# Fitting a nanobody to a YlxR family protein

How does a binder grip a surface that mixes exposed backbone and small hydrophobic side chains with long, positively charged ones? That is the problem posed by this site on a YlxR family protein from Micrococcaceae. All structures and binding effects here come from calculation, not measurement.

Target: MGHLMQRTCIGCRAVGYPDHLVRLTVQAEAAGIVVVIDHKRSLGGRGAWLHPTQQCAEKAERRRAFNRAFKAQVEAGEAVQQIKQATQPLGAAHK

Starting nanobody: EVQLVESGGGVVQPGGSLRLSCVASRITISNNFMAWYRQTPGNQRDWLATIDGSSPLGYADSVKGRFTVSRDNAKNTVYLQMNSLRPEDTALYYCRDLTNDYWGQGTLVTVSS

Folding the sequences together gives this model.
Amino acid sequence: MGHLMQRTCIGCRAVGYPDHLVRLTVQAEAAGIVVVIDHKRSLGGRGAWLHPTQQCAEKAERRRAFNRAFKAQVEAGEAVQQIKQATQPLGAAHK
Amino acid sequence: EVQLVESGGGVVQPGGSLRLSCVASRITISNNFMAWYRQTPGNQRDWLATIDGSSPLGYADSVKGRFTVSRDNAKNTVYLQMNSLRPEDTALYYCRDLTNDYWGQGTLVTVSS
């Protein structure tokens, strides 16, 4: 087994393996710099890592961890909402 | 004192090209988010383009395909290459360090026959 690269979650600050984290990056629009989820890890640019859980997404938002990670005012609401929707128990509660 | 100084503005005919420069002093901008804006009298500043230290992140629809943002880290400088200029591109052009929230003073571009 080869050496695995570890990343720090910007929400909870715990170290984890990339397989347990999502990569976030940024894109620019008229409204400013927007955080996006890089599902395929193909977008390039500077990145940040987050546990794809409601708890870590909410903690990152409350602590302004997105702004700190990207060193700019960034809009992360859409990415946070996507993570919260993807992790809602409703899907798991179906079966 | 930190300064961003734009240059390269001037008068050009429609269809022409200009290259704007933004030189930073007393800060290093090589890894900063840098952006270009423009403003006409009585209007808000319009975003045009943003660059992360290594690559462009996006362009406004009104300039996409005609304008290119780039940088030269050795010169601590960001550029805006403007091609196929139109009369509506006439404006005061600003660079901005989005990482530190500094603005330049602006350089005037006039596109006129």

Numbering is sequential along each chain, not an antibody scheme. Each round changes the template, the best nanobody so far.

## Round 1: Phe33Tyr + Asp52Glu

Can two contact residues grow slightly? Binder Phe33, in CDR1, touches target Val26, Ile33, Arg46, Phe70 and Ala72, while Asp52, in CDR2, forms a salt bridge with target Arg46.

Prediction: The pair is damaging. No reliable complex emerges, so the starting design remains the template. The added hydroxyl or longer acid may fit poorly.

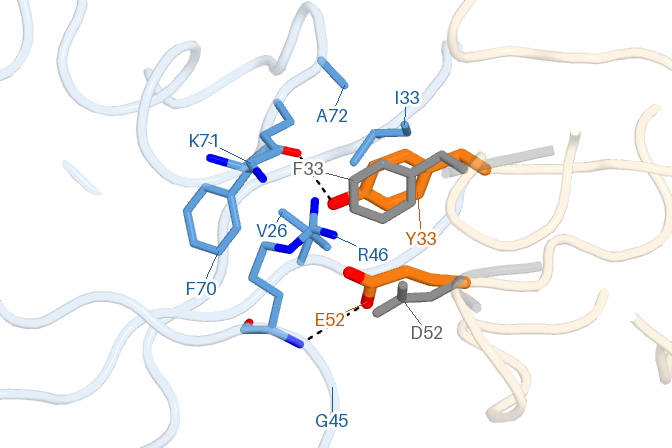
Phe33Tyr + Asp52Glu near target Ile33, Arg46 and Phe70, with old side chains gray, new ones orange and target residues blue. Here and below, any dashes link polar atoms that lie close in one sampled model; some don't hold up in repeat predictions, and the text doesn't count them.

## Round 2: Leu57Asp + Leu98Phe

What if one leucine turns acidic and another aromatic? Leu57, in CDR2, rests against target Ala28, and Leu98, in CDR3, against target Ile33.

Prediction: Together they are damaging, leaving the binding mode uncertain. Burying a charge beside alanine could be costly, as could the ring's bulk.

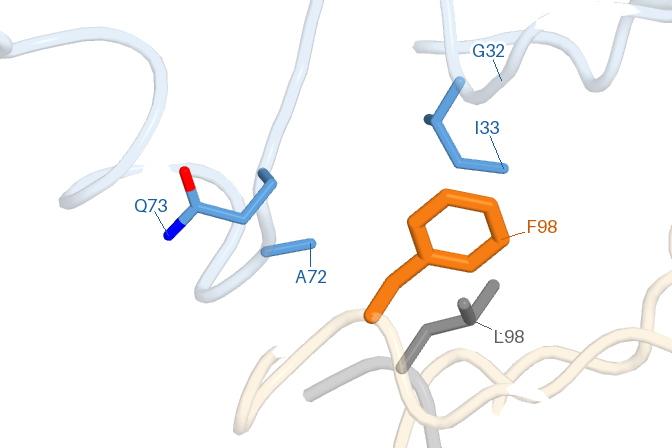
Leu98Phe with target Ile33, Ala72 and Gln73.

## Round 3: Leu57Phe + Gly58Asn

Is there room for more in CDR2? Leu57 contacts target Ala28, which Gly58 only grazes.

Prediction: This combination is damaging and yields no dependable placement. Both residues grow, possibly crowding the target strand.

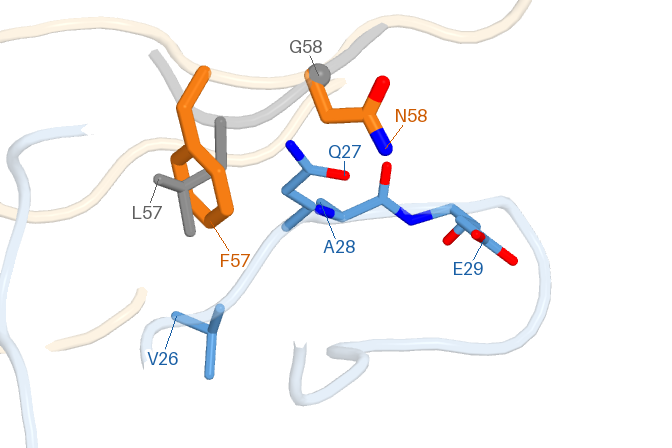
Leu57Phe + Gly58Asn, overlaid on the earlier pose, beside target Val26 through Glu29.

## Round 4: Thr50Glu + Leu57Tyr

Do larger, more polar groups suit target Ala28? Thr50 and Leu57, both in CDR2, lie against it.

Prediction: The changes are damaging, with no trustworthy docking. Alanine's methyl group offers a glutamate nothing to pair with, though the tyrosine could equally be responsible.

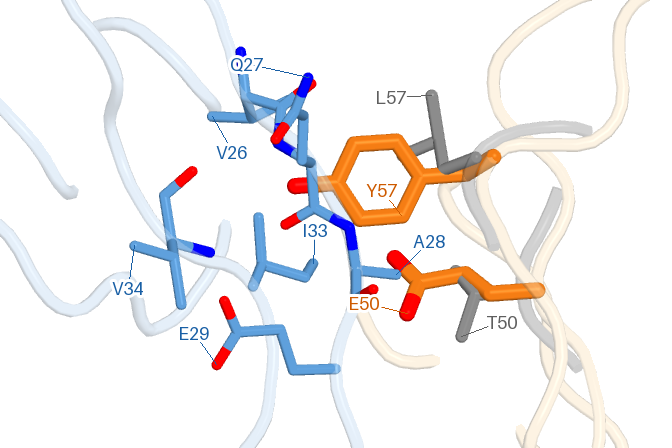
Thr50Glu + Leu57Tyr, overlaid on the earlier pose, near target Gln27, Ala28 and Glu29.

## Round 5: Gly58Asn

What does the asparagine do alone? Binder Gly58 makes only glancing contact with target Ala28.

Prediction: It is damaging by itself, and the pose becomes uncertain. So faint a contact explains little; the nanobody may need glycine's flexibility here.

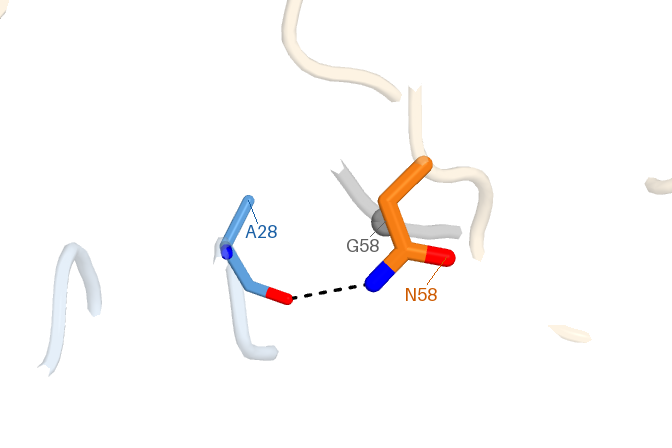
Gly58Asn beside target Ala28.

## Round 6: Leu57Phe

And the phenylalanine alone? It replaces the leucine against target Ala28.

Prediction: This change is damaging too, giving no convincing complex. Hydrophobicity appears insufficient, perhaps because a flat ring fits the strand poorly.

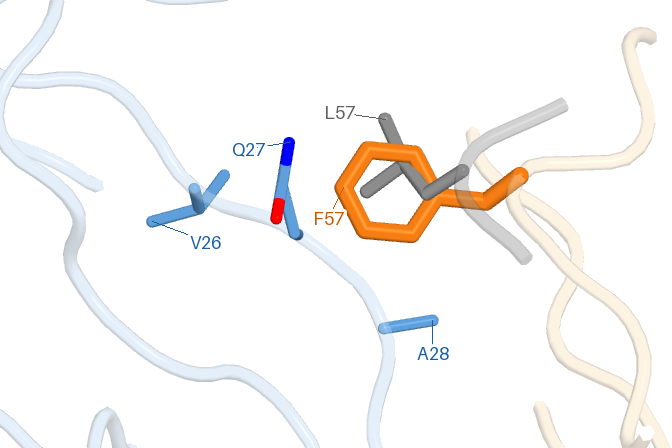
Leu57Phe beside target Val26, Gln27 and Ala28.

## Round 7: Leu57Gly

What happens with no side chain here? Glycine removes the group with which Leu57 meets target Ala28.

Prediction: Removal is damaging, and the nanobody finds no clear position. It probably sacrifices useful packing and loosens the loop.

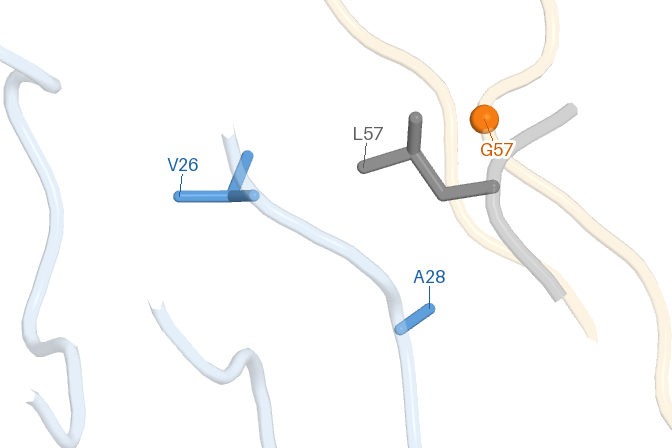
Leu57Gly with target Val26 and Ala28.

## Round 8: Phe33Leu

Can an aliphatic group stand in for the CDR1 ring? Binder Phe33 spans target Val26, Ile33, Arg46, Phe70 and Ala72.

Prediction: Leucine is damaging, with no reliable pose. It may cover less of this patch without offering anything in return.

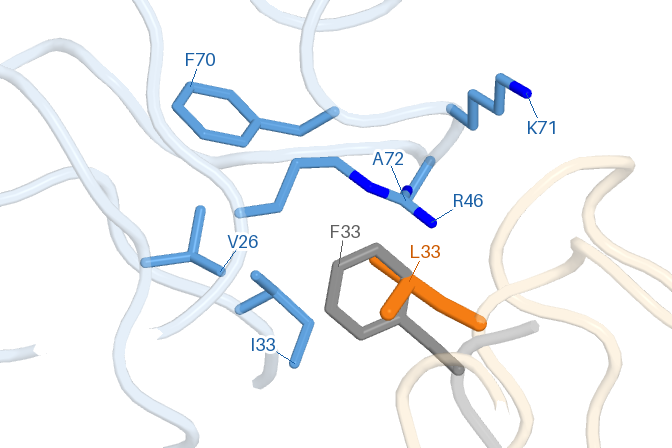
Phe33Leu among target Val26, Ile33, Arg46, Phe70 and Ala72.

## Round 9: Asp52Leu + Ser55Gly

Can hydrophobic contact replace a charge pair in CDR2? Asp52 pairs with target Arg46, while Ser55 has no consistent partner.

Prediction: The result is damaging and the docking unresolved. Leucine cannot form the salt bridge, a plausible cause, although the glycine may contribute.

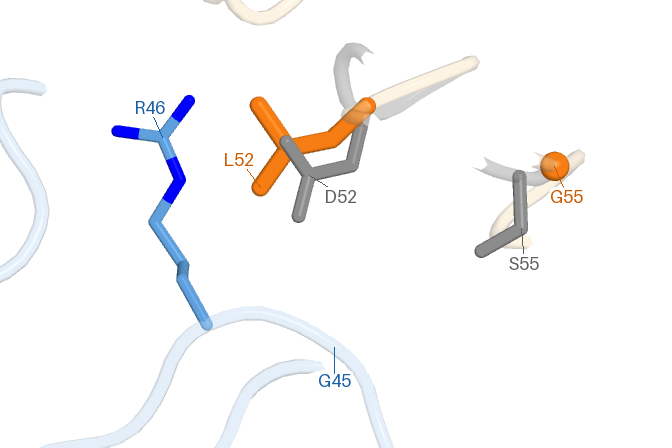
Asp52Leu + Ser55Gly, overlaid on the earlier pose, near target Gly45 and Arg46.

## Round 10: Leu98Gly

How does CDR3 respond to trimming? Binder Leu98 leans on target Ile33.

Prediction: Glycine is damaging and leaves the complex in doubt. The target's isoleucine likely needs a hydrophobic partner that can reach it.

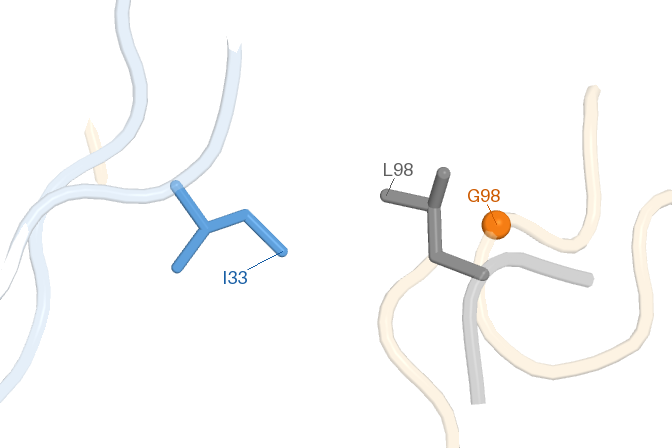
Leu98Gly beside target Ile33.

## Round 11: Asn32Leu + Leu57Val

What about a greasier CDR1 and a shorter CDR2 side chain? Asn32 brushes target Arg46, and Leu57 meets target Ala28.

Prediction: These changes are damaging, with no credible placement. Valine may be too short, or the asparagine may support its loop; the pair cannot tell us which.

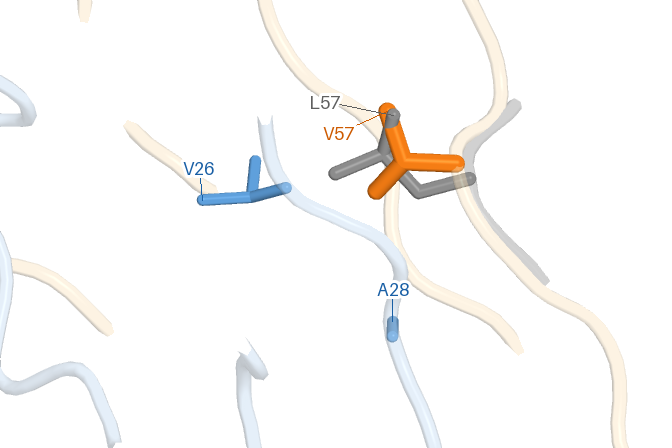
Leu57Val with target Val26 and Ala28.

## Round 12: Asp52Asn + Leu57Phe

How does a neutral amide fare alongside the ring? Asp52 supplies the charge facing target Arg46, and Leu57 contacts target Ala28.

Prediction: Once more the outcome is damaging and the pose unclear. Leu57Phe is already unfavorable alone, so this says little about neutralizing Asp52.

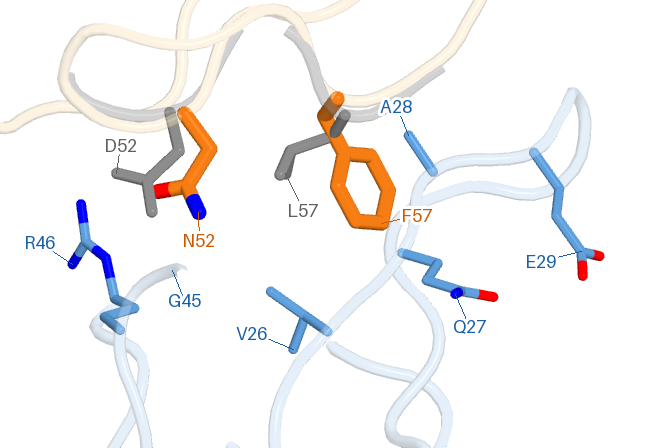
Asp52Asn + Leu57Phe, overlaid on the earlier pose, near target Ala28 and Arg46.

## Round 13: Gly58Tyr + Thr99Trp

Can aromatics build on marginal contacts? Gly58 skims target Ala28, and Thr99, in CDR3, skims target Lys71.

Prediction: The two rings are damaging, producing no dependable complex. Either could be too bulky, and Gly58 is again lost.

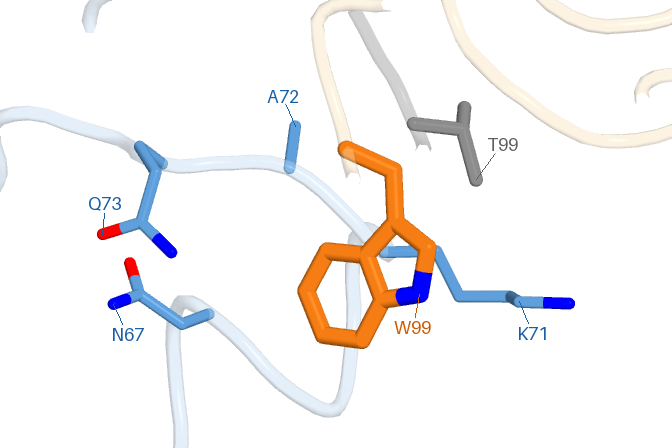
Thr99Trp near target Asn67, Lys71, Ala72 and Gln73.

## Round 14: Asp52Trp + Ser55Ala

Could an indole stack against the arginine? Asp52 forms a salt bridge with target Arg46, and Ser55 has no lasting target contact.

Prediction: This pairing is damaging, with no well-defined pose. Any stacking apparently fails to offset the lost charge, added bulk or missing serine hydroxyl.

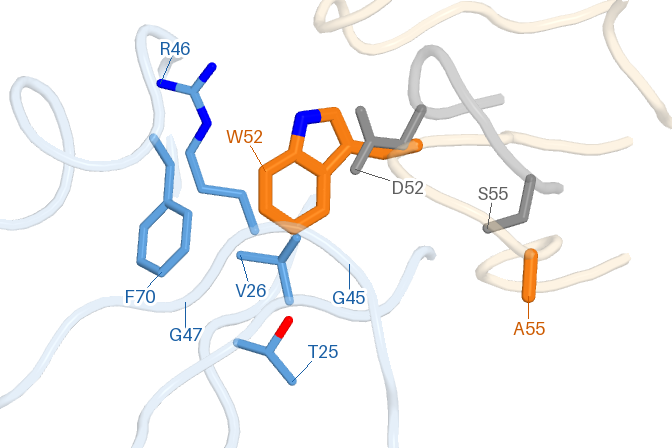
Asp52Trp + Ser55Ala near target Gly45, Arg46 and Phe70.

## Round 15: Leu57Ile + Leu98Met

What if both leucines change shape at similar size? Leu57 sits against target Ala28, and Leu98 against target Ile33.

Prediction: The pair is advantageous and becomes the template. Ile57 contacts target Val26, Gln27 and Ala28, and its backbone hydrogen-bonds to that of Ala28. Met98 keeps the contact with target Ile33. Binder Ser55 now touches target Gly44 and hydrogen-bonds to the backbone of Gly45.

Isoleucine branches close to the backbone and favors extended conformations, which may help it align with the target strand while reaching further than valine. Neither change is tested alone, so the gain belongs to the pair.

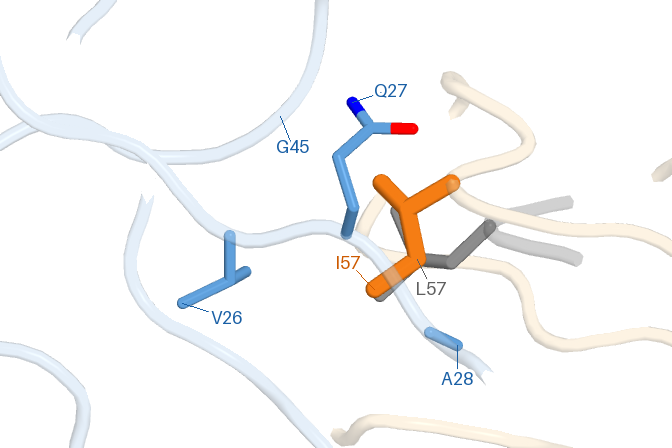
Leu57Ile beside target Val26, Gln27, Ala28 and Gly45.

## Round 16: Phe33Pro

What does proline do in CDR1? In the current template, binder Phe33 touches target Val26, Ile33, Arg46 and Ala72.

Prediction: Proline is strongly advantageous and is carried forward. It contacts target Ile33 and Lys71. Binder Asn31 and Thr99 now also lie against Lys71, with Thr99 hydrogen-bonding to its backbone. Ser55 loses its new contacts, and Asp52 loses a hydrogen bond to the target Arg46 backbone but keeps the salt bridge.

The compact ring may stiffen CDR1 and let the Lys71 loop settle closer. Leucine, damaging in the earlier template, is also smaller than phenylalanine but imposes no such backbone restraint.

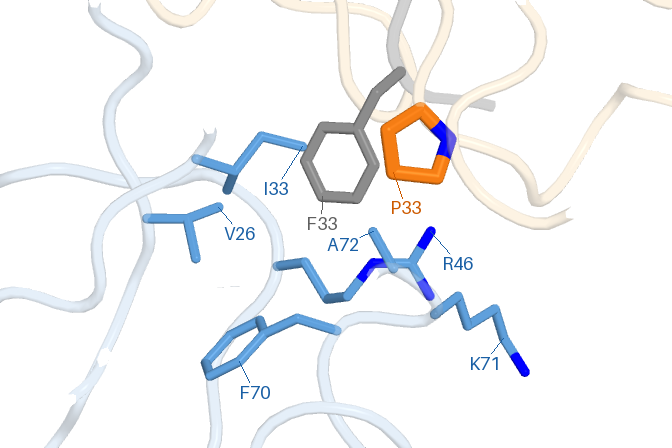
Phe33Pro among target Val26, Ile33, Arg46, Phe70, Lys71 and Ala72.

## The resulting nanobody

The best design carries Phe33Pro + Leu57Ile + Leu98Met. It is predicted to be far more favorable than the start, with moderate confidence in its modelled interface.

Final sequence: EVQLVESGGGVVQPGGSLRLSCVASRITISNNPMAWYRQTPGNQRDWLATIDGSSPIGYADSVKGRFTVSRDNAKNTVYLQMNSLRPEDTALYYCRDMTNDYWGQGTLVTVSS

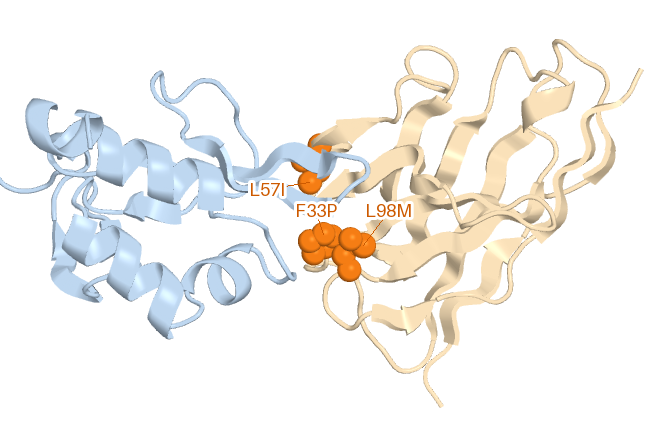
The final complex, with the target pale blue, the binder pale orange and changed side chains as orange spheres.

## What this target wants

Along the target's Gln27 to Ala30 stretch, the predictions favor binder Ile57 for packing and backbone pairing, with Thr50 and framework Trp47 alongside. Target Ile33 is best served by compact Pro33 and flexible, hydrophobic Met98. Target Arg46 takes a salt bridge from the short acid Asp52 and a backbone hydrogen bond involving Asn31, while target Lys71 is met by Asn31, Pro33 and the small, polar Thr99.

The predictions argue against phenylalanine at binder position 57, leucine at 33, asparagine at 58, and glycine at 57 or 98. Replacing Asp52 or adding bulky aromatics elsewhere also looks unfavorable, though that evidence comes only from paired changes.